# Designing a minibinder against a RelE/StbE family toxin

Our target is a RelE/StbE family addiction module toxin from the Parcubacteria group.

Target sequence: MYRIVYTRKFLKDFKKCSKSGISFREKLNEVIELLGSGSTLPEKYKDHKLNGEWEGYRECHILFDLLLVYKYCDKNVELVTLDTHDALF

Starting binder: MKFKIDEEERESIEKIIKKGKKEGLSPNEIILEIASAFQDFFEKRGEDEFLEEFVEQAKEKILEAEENQ

Structure prediction before any mutation:
Amino acid sequence: MYRIVYTRKFLKDFKKCSKSGISFREKLNEVIELLGSGSTLPEKYKDHKLNGEWEGYRECHILFDLLLVYKYCDKNVELVTLDTHDALF
Amino acid sequence: MKFKIDEEERESIEKIIKKGKKEGLSPNEIILEIASAFQDFFEKRGEDEFLEEFVEQAKEKILEAEENQ
């Protein structure tokens, strides 16, 4: 079990994304619960490590163009940001 | 020293929790609704840095409500 840490940036990004509809909310909630349990994400979320400036972080796809960046640290999983691939990279 | 919320804000939090539970939202979904509802409150007061601590306190409230059910 990991404690979910909602960072300030993630919370601001989430509010901007809140208009994305029910599919966004359902998928994000599923991912948050799986990360909190320490479970492997289903393949559809395309979860993988990041490199370079984001070394030590991971990303997964909540929607086709919307990425969640997160990091496991001790007993926490930090939700870092939600943004489009172009805005992040 | 941190941030202060009055009874009006506390009542708003309770309404969000009650509505979220009635709609079948998970604890995480309810936490995010509360965070979204209060971002402008903290920004208008120049207190945006306290958003994370506020969210942590809301998590404790939601956990307490689940224990009493």

Every structure and binding outcome we discuss is predicted by computation, not measured.

## Asn28 to Phe, Asp48 to Glu, Glu49 to Tyr

This first variant is predicted to reduce affinity sharply, so the starting binder remains our working design. Phe28 rests against target Ile32 and Glu33 but loses asparagine's hydrogen bond to target Tyr6. Glu48 keeps its charge yet loses the salt bridges to target Arg8 and Lys12, while position 49 stays peripheral. Those polar losses may contribute.

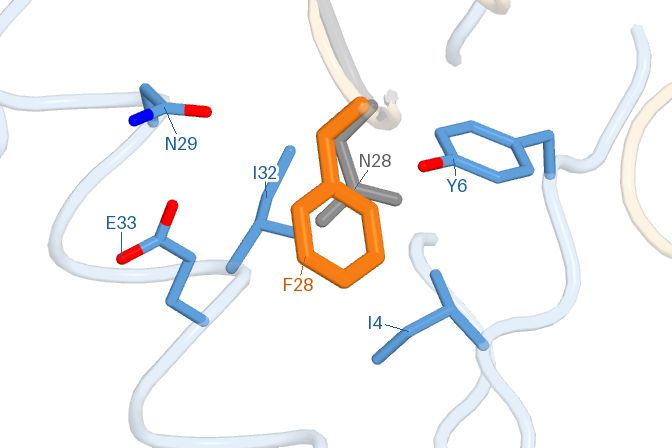
Asn28 to Phe near target Tyr6, Ile32 and Glu33, with the old side chain gray, the new orange and target residues blue. The close-ups each come from a single predicted structure, whose polar contacts are dashed; only those that persist from model to model count as bonds in the text.

## Asn28 to Thr, Ser36 to Ala

What this pair does to predicted binding is weaken it greatly. Thr28 trades the hydrogen bond to target Tyr6 for one to target Glu33, and Ala36 settles against target Phe14. Elsewhere, the binder loses a salt bridge to target Lys12 and contacts with target Leu11. The local changes alone hardly explain such a drop.

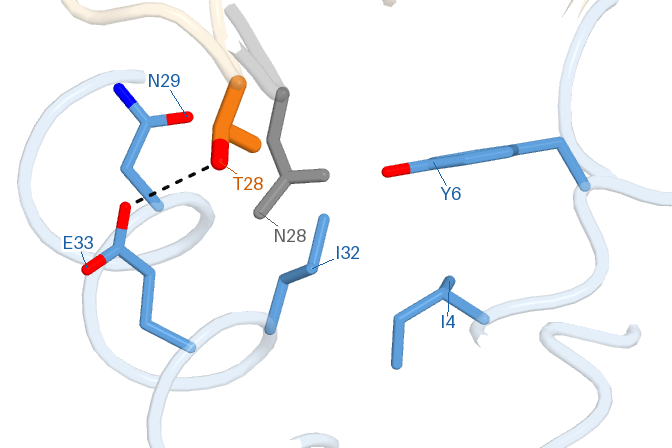
Asn28 to Thr near target Tyr6, Asn29, Ile32 and Glu33.

## Glu52 to Thr, Glu56 to Asp

The computed effect on binding is unfavorable. Both side chains shorten in the binder's third helix. Thr52 gives up packing against target Thr7 and Arg8, plus a hydrogen bond to the Arg8 backbone, and Asp56 loses the salt bridge to target Arg3. That helix appears to loosen its hold.

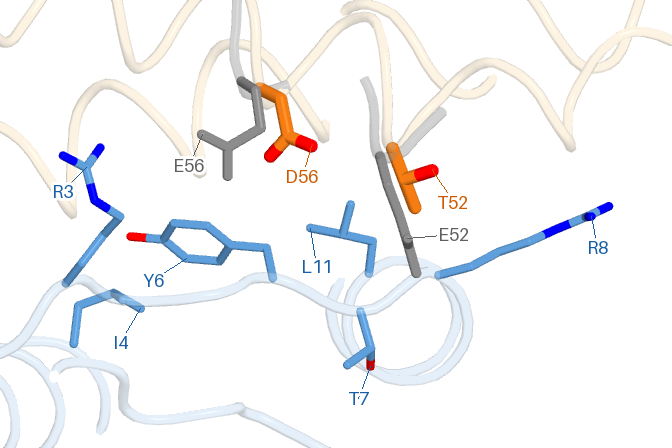
Glu52 to Thr and Glu56 to Asp beside target Arg3, Thr7 and Arg8.

## Leu32 to His, Glu52 to Asp

For the complex, we predict a large loss of affinity. Leu32, in the binder's second helix, normally lies against target Tyr6 and Phe14. Polar histidine may suit that greasy patch poorly, but no reliable binding arrangement emerges for us to inspect.

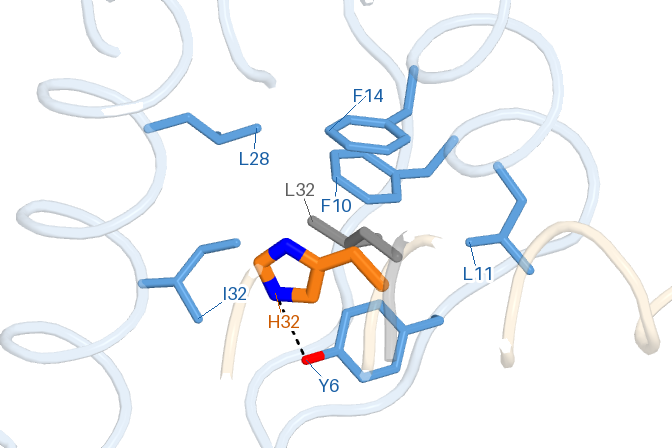
Leu32 to His among target Tyr6, Phe10, Leu11 and Phe14.

## Asp40 to Glu, Asp48 to Phe

Relative to the working design, modelled binding falls. Glu40 loses the salt bridge to target Lys15. Phe48 touches target Lys12 but cannot replace aspartate's salt bridges to it and target Arg8. Leaving this basic patch short of acidic partners is a plausible cost.

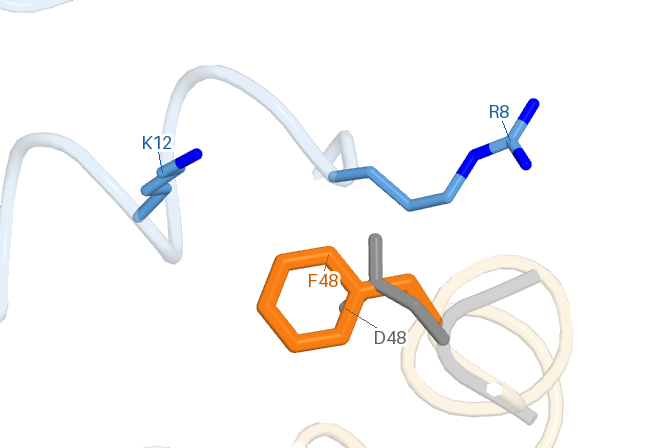
Asp48 to Phe beside target Arg8 and Lys12.

## Leu25 to Met, Asp48 to His, Glu49 to Pro, Lys59 to Met

The predicted effect is strongly unfavorable. The binder's placement becomes too uncertain to read contacts. His48 removes an acid facing target Arg8 and Lys12, and proline may disturb the third helix, but we cannot separate the four mutations.

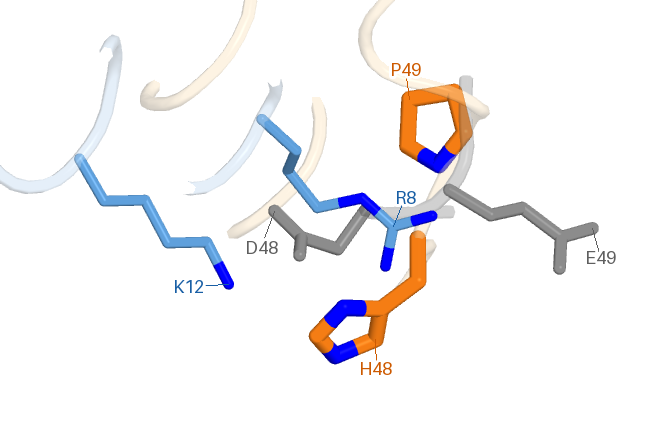
Asp48 to His and Glu49 to Pro, laid onto the earlier design's pose near target Arg8 and Lys12.

## Leu32 to Phe, Gln39 to Asn

This is an affinity-reducing change in the prediction. Phe32 keeps target Phe14 but leaves Tyr6 for the target's Leu28, Asn29 and Ile32. The shorter Asn39 loses a hydrogen bond to the target's Leu11 backbone. The new neighbors apparently do not make up for the old.

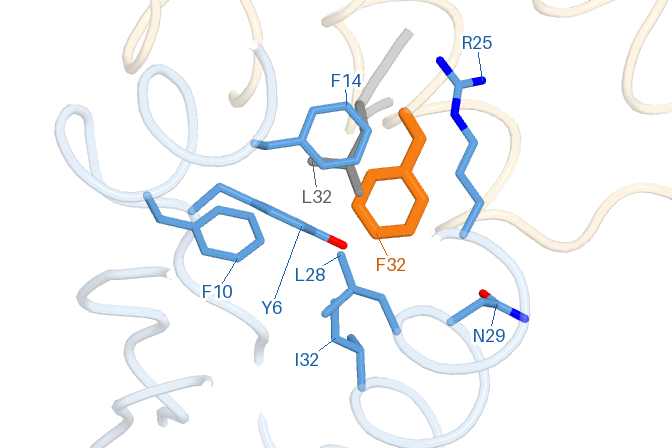
Leu32 to Phe among target Tyr6, Phe14, Leu28, Asn29 and Ile32.

## Ile31 to Val, Leu32 to Met, Glu43 to Asp, Asp48 to Glu

These conservative mutations lower expected binding. Val31 still meets target Tyr6, Met32 adds target Phe10 and Ile32, and position 43 remains marginal. Glu48 touches target Arg8 but again forms neither salt bridge, which may offset the extra packing.

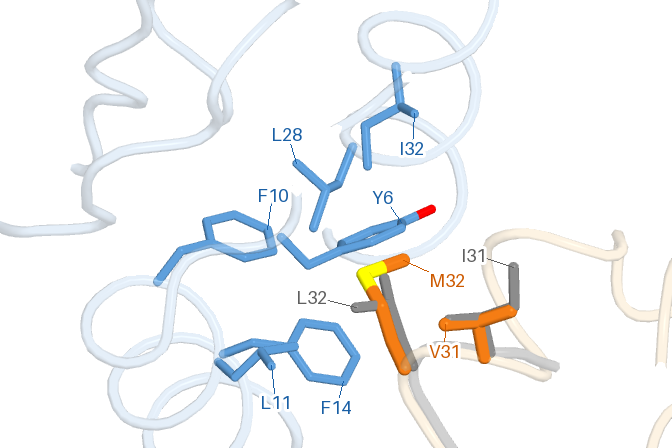
Leu32 to Met and Ile31 to Val near target Tyr6, Phe10, Phe14 and Ile32.

## Ser36 to Ala, Glu52 to Asn, Glu56 to Asp

The computed effect is favorable, and all three mutations enter the working design. Ala36 fits against target Phe14 and Lys15, which serine only grazed. Asn52 shifts from target Thr7 and Arg8 to Val5 and Tyr6, hydrogen bonding to the Tyr6 backbone. An amide suits such an exposed strand edge. Asp56 keeps the salt bridge to target Arg3, which it lost alongside Thr52.

Ala36 and Asp56 each appeared in a losing variant, so Asn52 is a tempting explanation, although nothing isolates it.

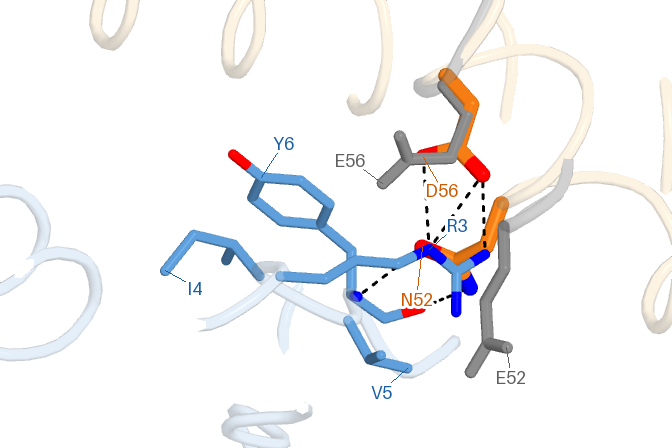
Glu52 to Asn and Glu56 to Asp beside target Arg3, Val5 and Tyr6, with the old binder laid onto the new pose.

## Glu29 to Gln, Ala35 to Glu, Leu51 to His, Asp56 to Glu

Predicted affinity declines for this variant. Gln29 still touches target Asn29, but Glu35 puts a charge against target Tyr6 and Leu11, probably a poor match. His51 loses contact with that leucine, and Glu56 lets go of target Arg3.

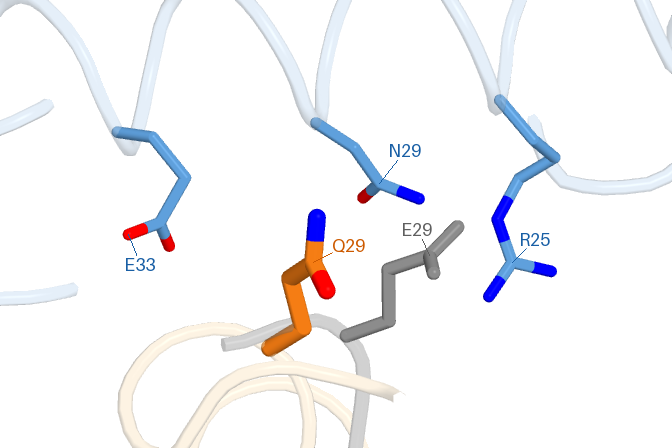
Glu29 to Gln near target Arg25, Asn29 and Glu33.

## Glu29 to Trp, Gln39 to Glu

What this pair does to modelled binding is reduce it. Yet Trp29 extends beyond target Asn29 to Phe14, Arg25 and Leu28, and Glu39 turns a hydrogen bond with target Lys15 into a salt bridge. Binder Glu33 does lose its salt bridge to target Arg25, and binder Ala35 leaves target Tyr6, but the contacts give no clear explanation.

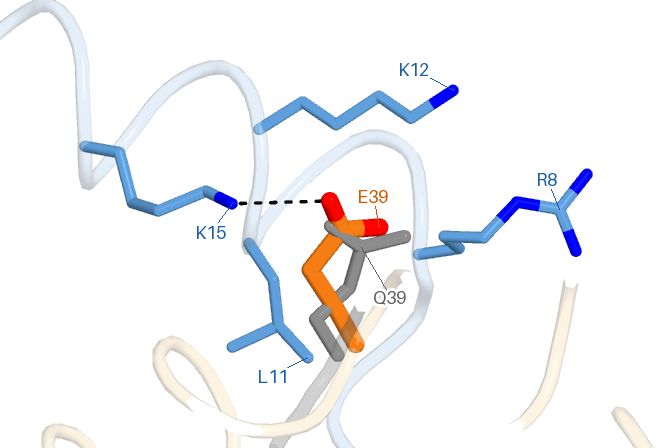
Gln39 to Glu near target Arg8, Leu11, Lys12 and Lys15.

## Ser26 to Thr, Glu29 to Trp

The expected effect on binding is unfavorable. Thr26, in a binder loop, preserves serine's hydrogen bonds to target Asn29 and Glu33. Trp29 again covers a broad patch, and the same contacts with target Arg25 and Tyr6 disappear. Extra packing is evidently no guarantee.

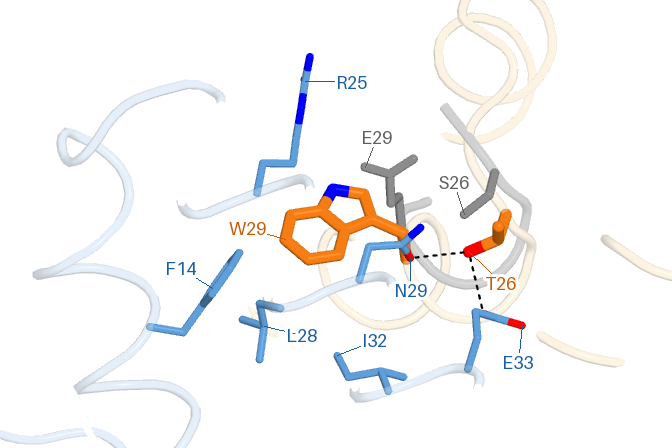
Glu29 to Trp and Ser26 to Thr near target Phe14, Arg25, Asn29 and Glu33.

## Ser26 to Gly, Glu29 to Ile, Ala36 to Val, Leu51 to Asp

In the modelled complex, this variant loses affinity. Ile29 gains packing around target Phe14, and Val36 adds target Leu11. However, Gly26 lacks the hydroxyl that bonded to target Asn29 and Glu33, and charged Asp51 abandons target Leu11. Those losses may outweigh the gains.

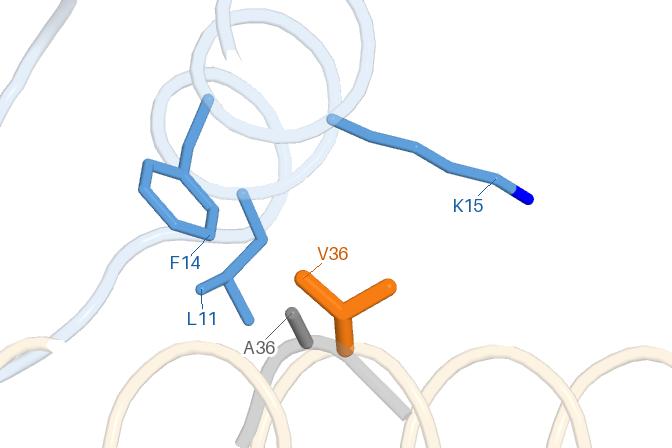
Ala36 to Val against target Leu11, Phe14 and Lys15.

## Asn28 to Thr, Glu29 to Trp, Gln39 to Glu, Asp48 to Phe

Relative to the working design, predicted binding improves, and we carry all four forward. Thr28 adds a hydrogen bond to target Glu33, and Trp29 spreads across target Phe14, Phe24, Arg25, Leu28 and Asn29. Phe48 gives up aspartate's salt bridge to target Arg8 and lies against the target's Thr7, Arg8 and Leu11. Meanwhile, Glu39 pairs with both Arg8 and Lys15 on the target.

Notice that every one of these mutations has appeared in a losing variant. Perhaps Glu39 takes over the charge pairing, freeing position 48 for hydrophobic packing.

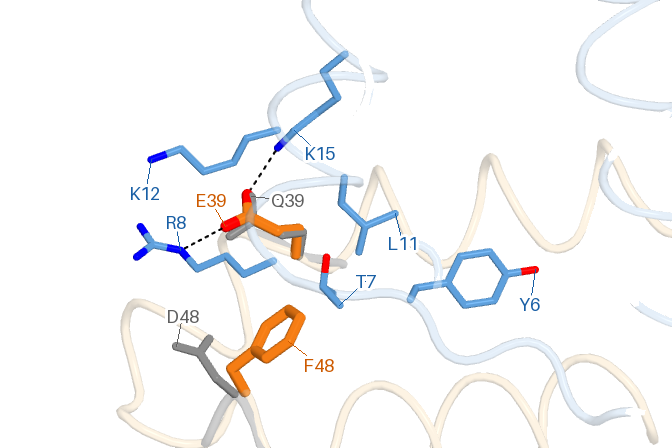
Gln39 to Glu and Asp48 to Phe around target Thr7, Arg8, Leu11 and Lys15.

## Trp29 to Glu, Val55 to Ile

The computed effect is unfavorable. Glu29 gains a salt bridge to target Arg25 but surrenders the packing against target Phe14, Phe24 and Leu28. Ile55, like valine, touches target Tyr6. The lost ring may matter here, though extra bulk at 55 could also contribute.

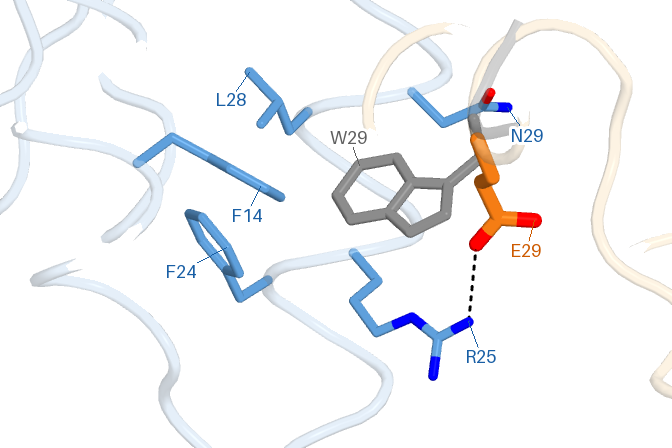
Trp29 to Glu near target Phe14, Phe24, Arg25 and Leu28.

## Met1 to Gln, Val55 to Ala

This variant is predicted to enhance affinity, and we keep both mutations. Position 1 has no lasting target contact either way. Ala55 still touches target Tyr6, and binder Leu51 and Asn52 gain packing against it. The smaller side chain may let the third helix settle closer.

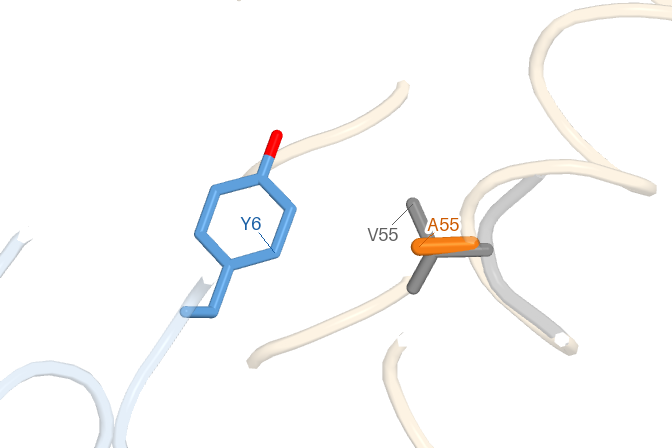
Val55 to Ala beside target Tyr6.

## The final design

That last variant is our best overall, with a confidently modelled interface and far better predicted binding than the starting binder.

Final sequence: QKFKIDEEERESIEKIIKKGKKEGLSPTWIILEIAAAFEDFFEKRGEFEFLNEFADQAKEKILEAEENQ

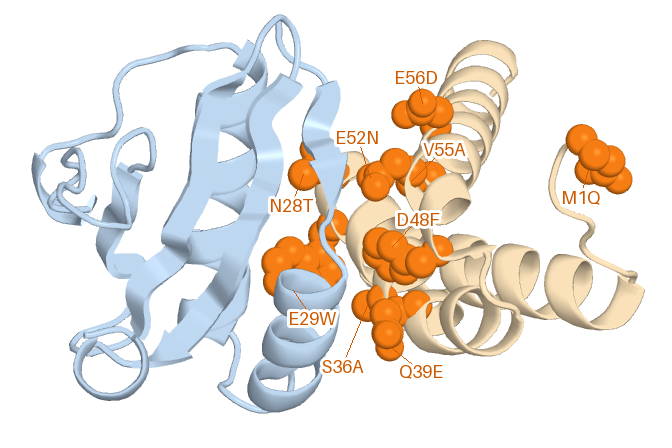
The final complex, with the target pale blue, the binder pale orange and side chains that differ from the start as orange spheres.

## What this target wants

The predictions favor a hydrophobic center over target Tyr6, Phe10, Leu11 and Phe14. The binder supplies it with Ile31, Leu32, Phe48 and Leu51, plus small alanines at 35, 36 and 55. Binder Trp29 extends that cover toward target Phe24 and Leu28.

Around the center, they favor acids at binder positions 39 and 43 for the target's Arg8 and Lys15 patch, and aspartate at 56 for target Arg3. Binder Asn52 bonds to the target's Tyr6 backbone, while the hydroxyls of Ser26 and Thr28 meet target Asn29 and Glu33, respectively.

They argue against polar or charged replacements at binder positions 32, 35 and 51, and against removing the acid at 48 without another partner for target Arg8. These preferences come from combinations: Thr28, Trp29, Glu39 and Phe48 raise predicted binding together, though each fares worse in other company.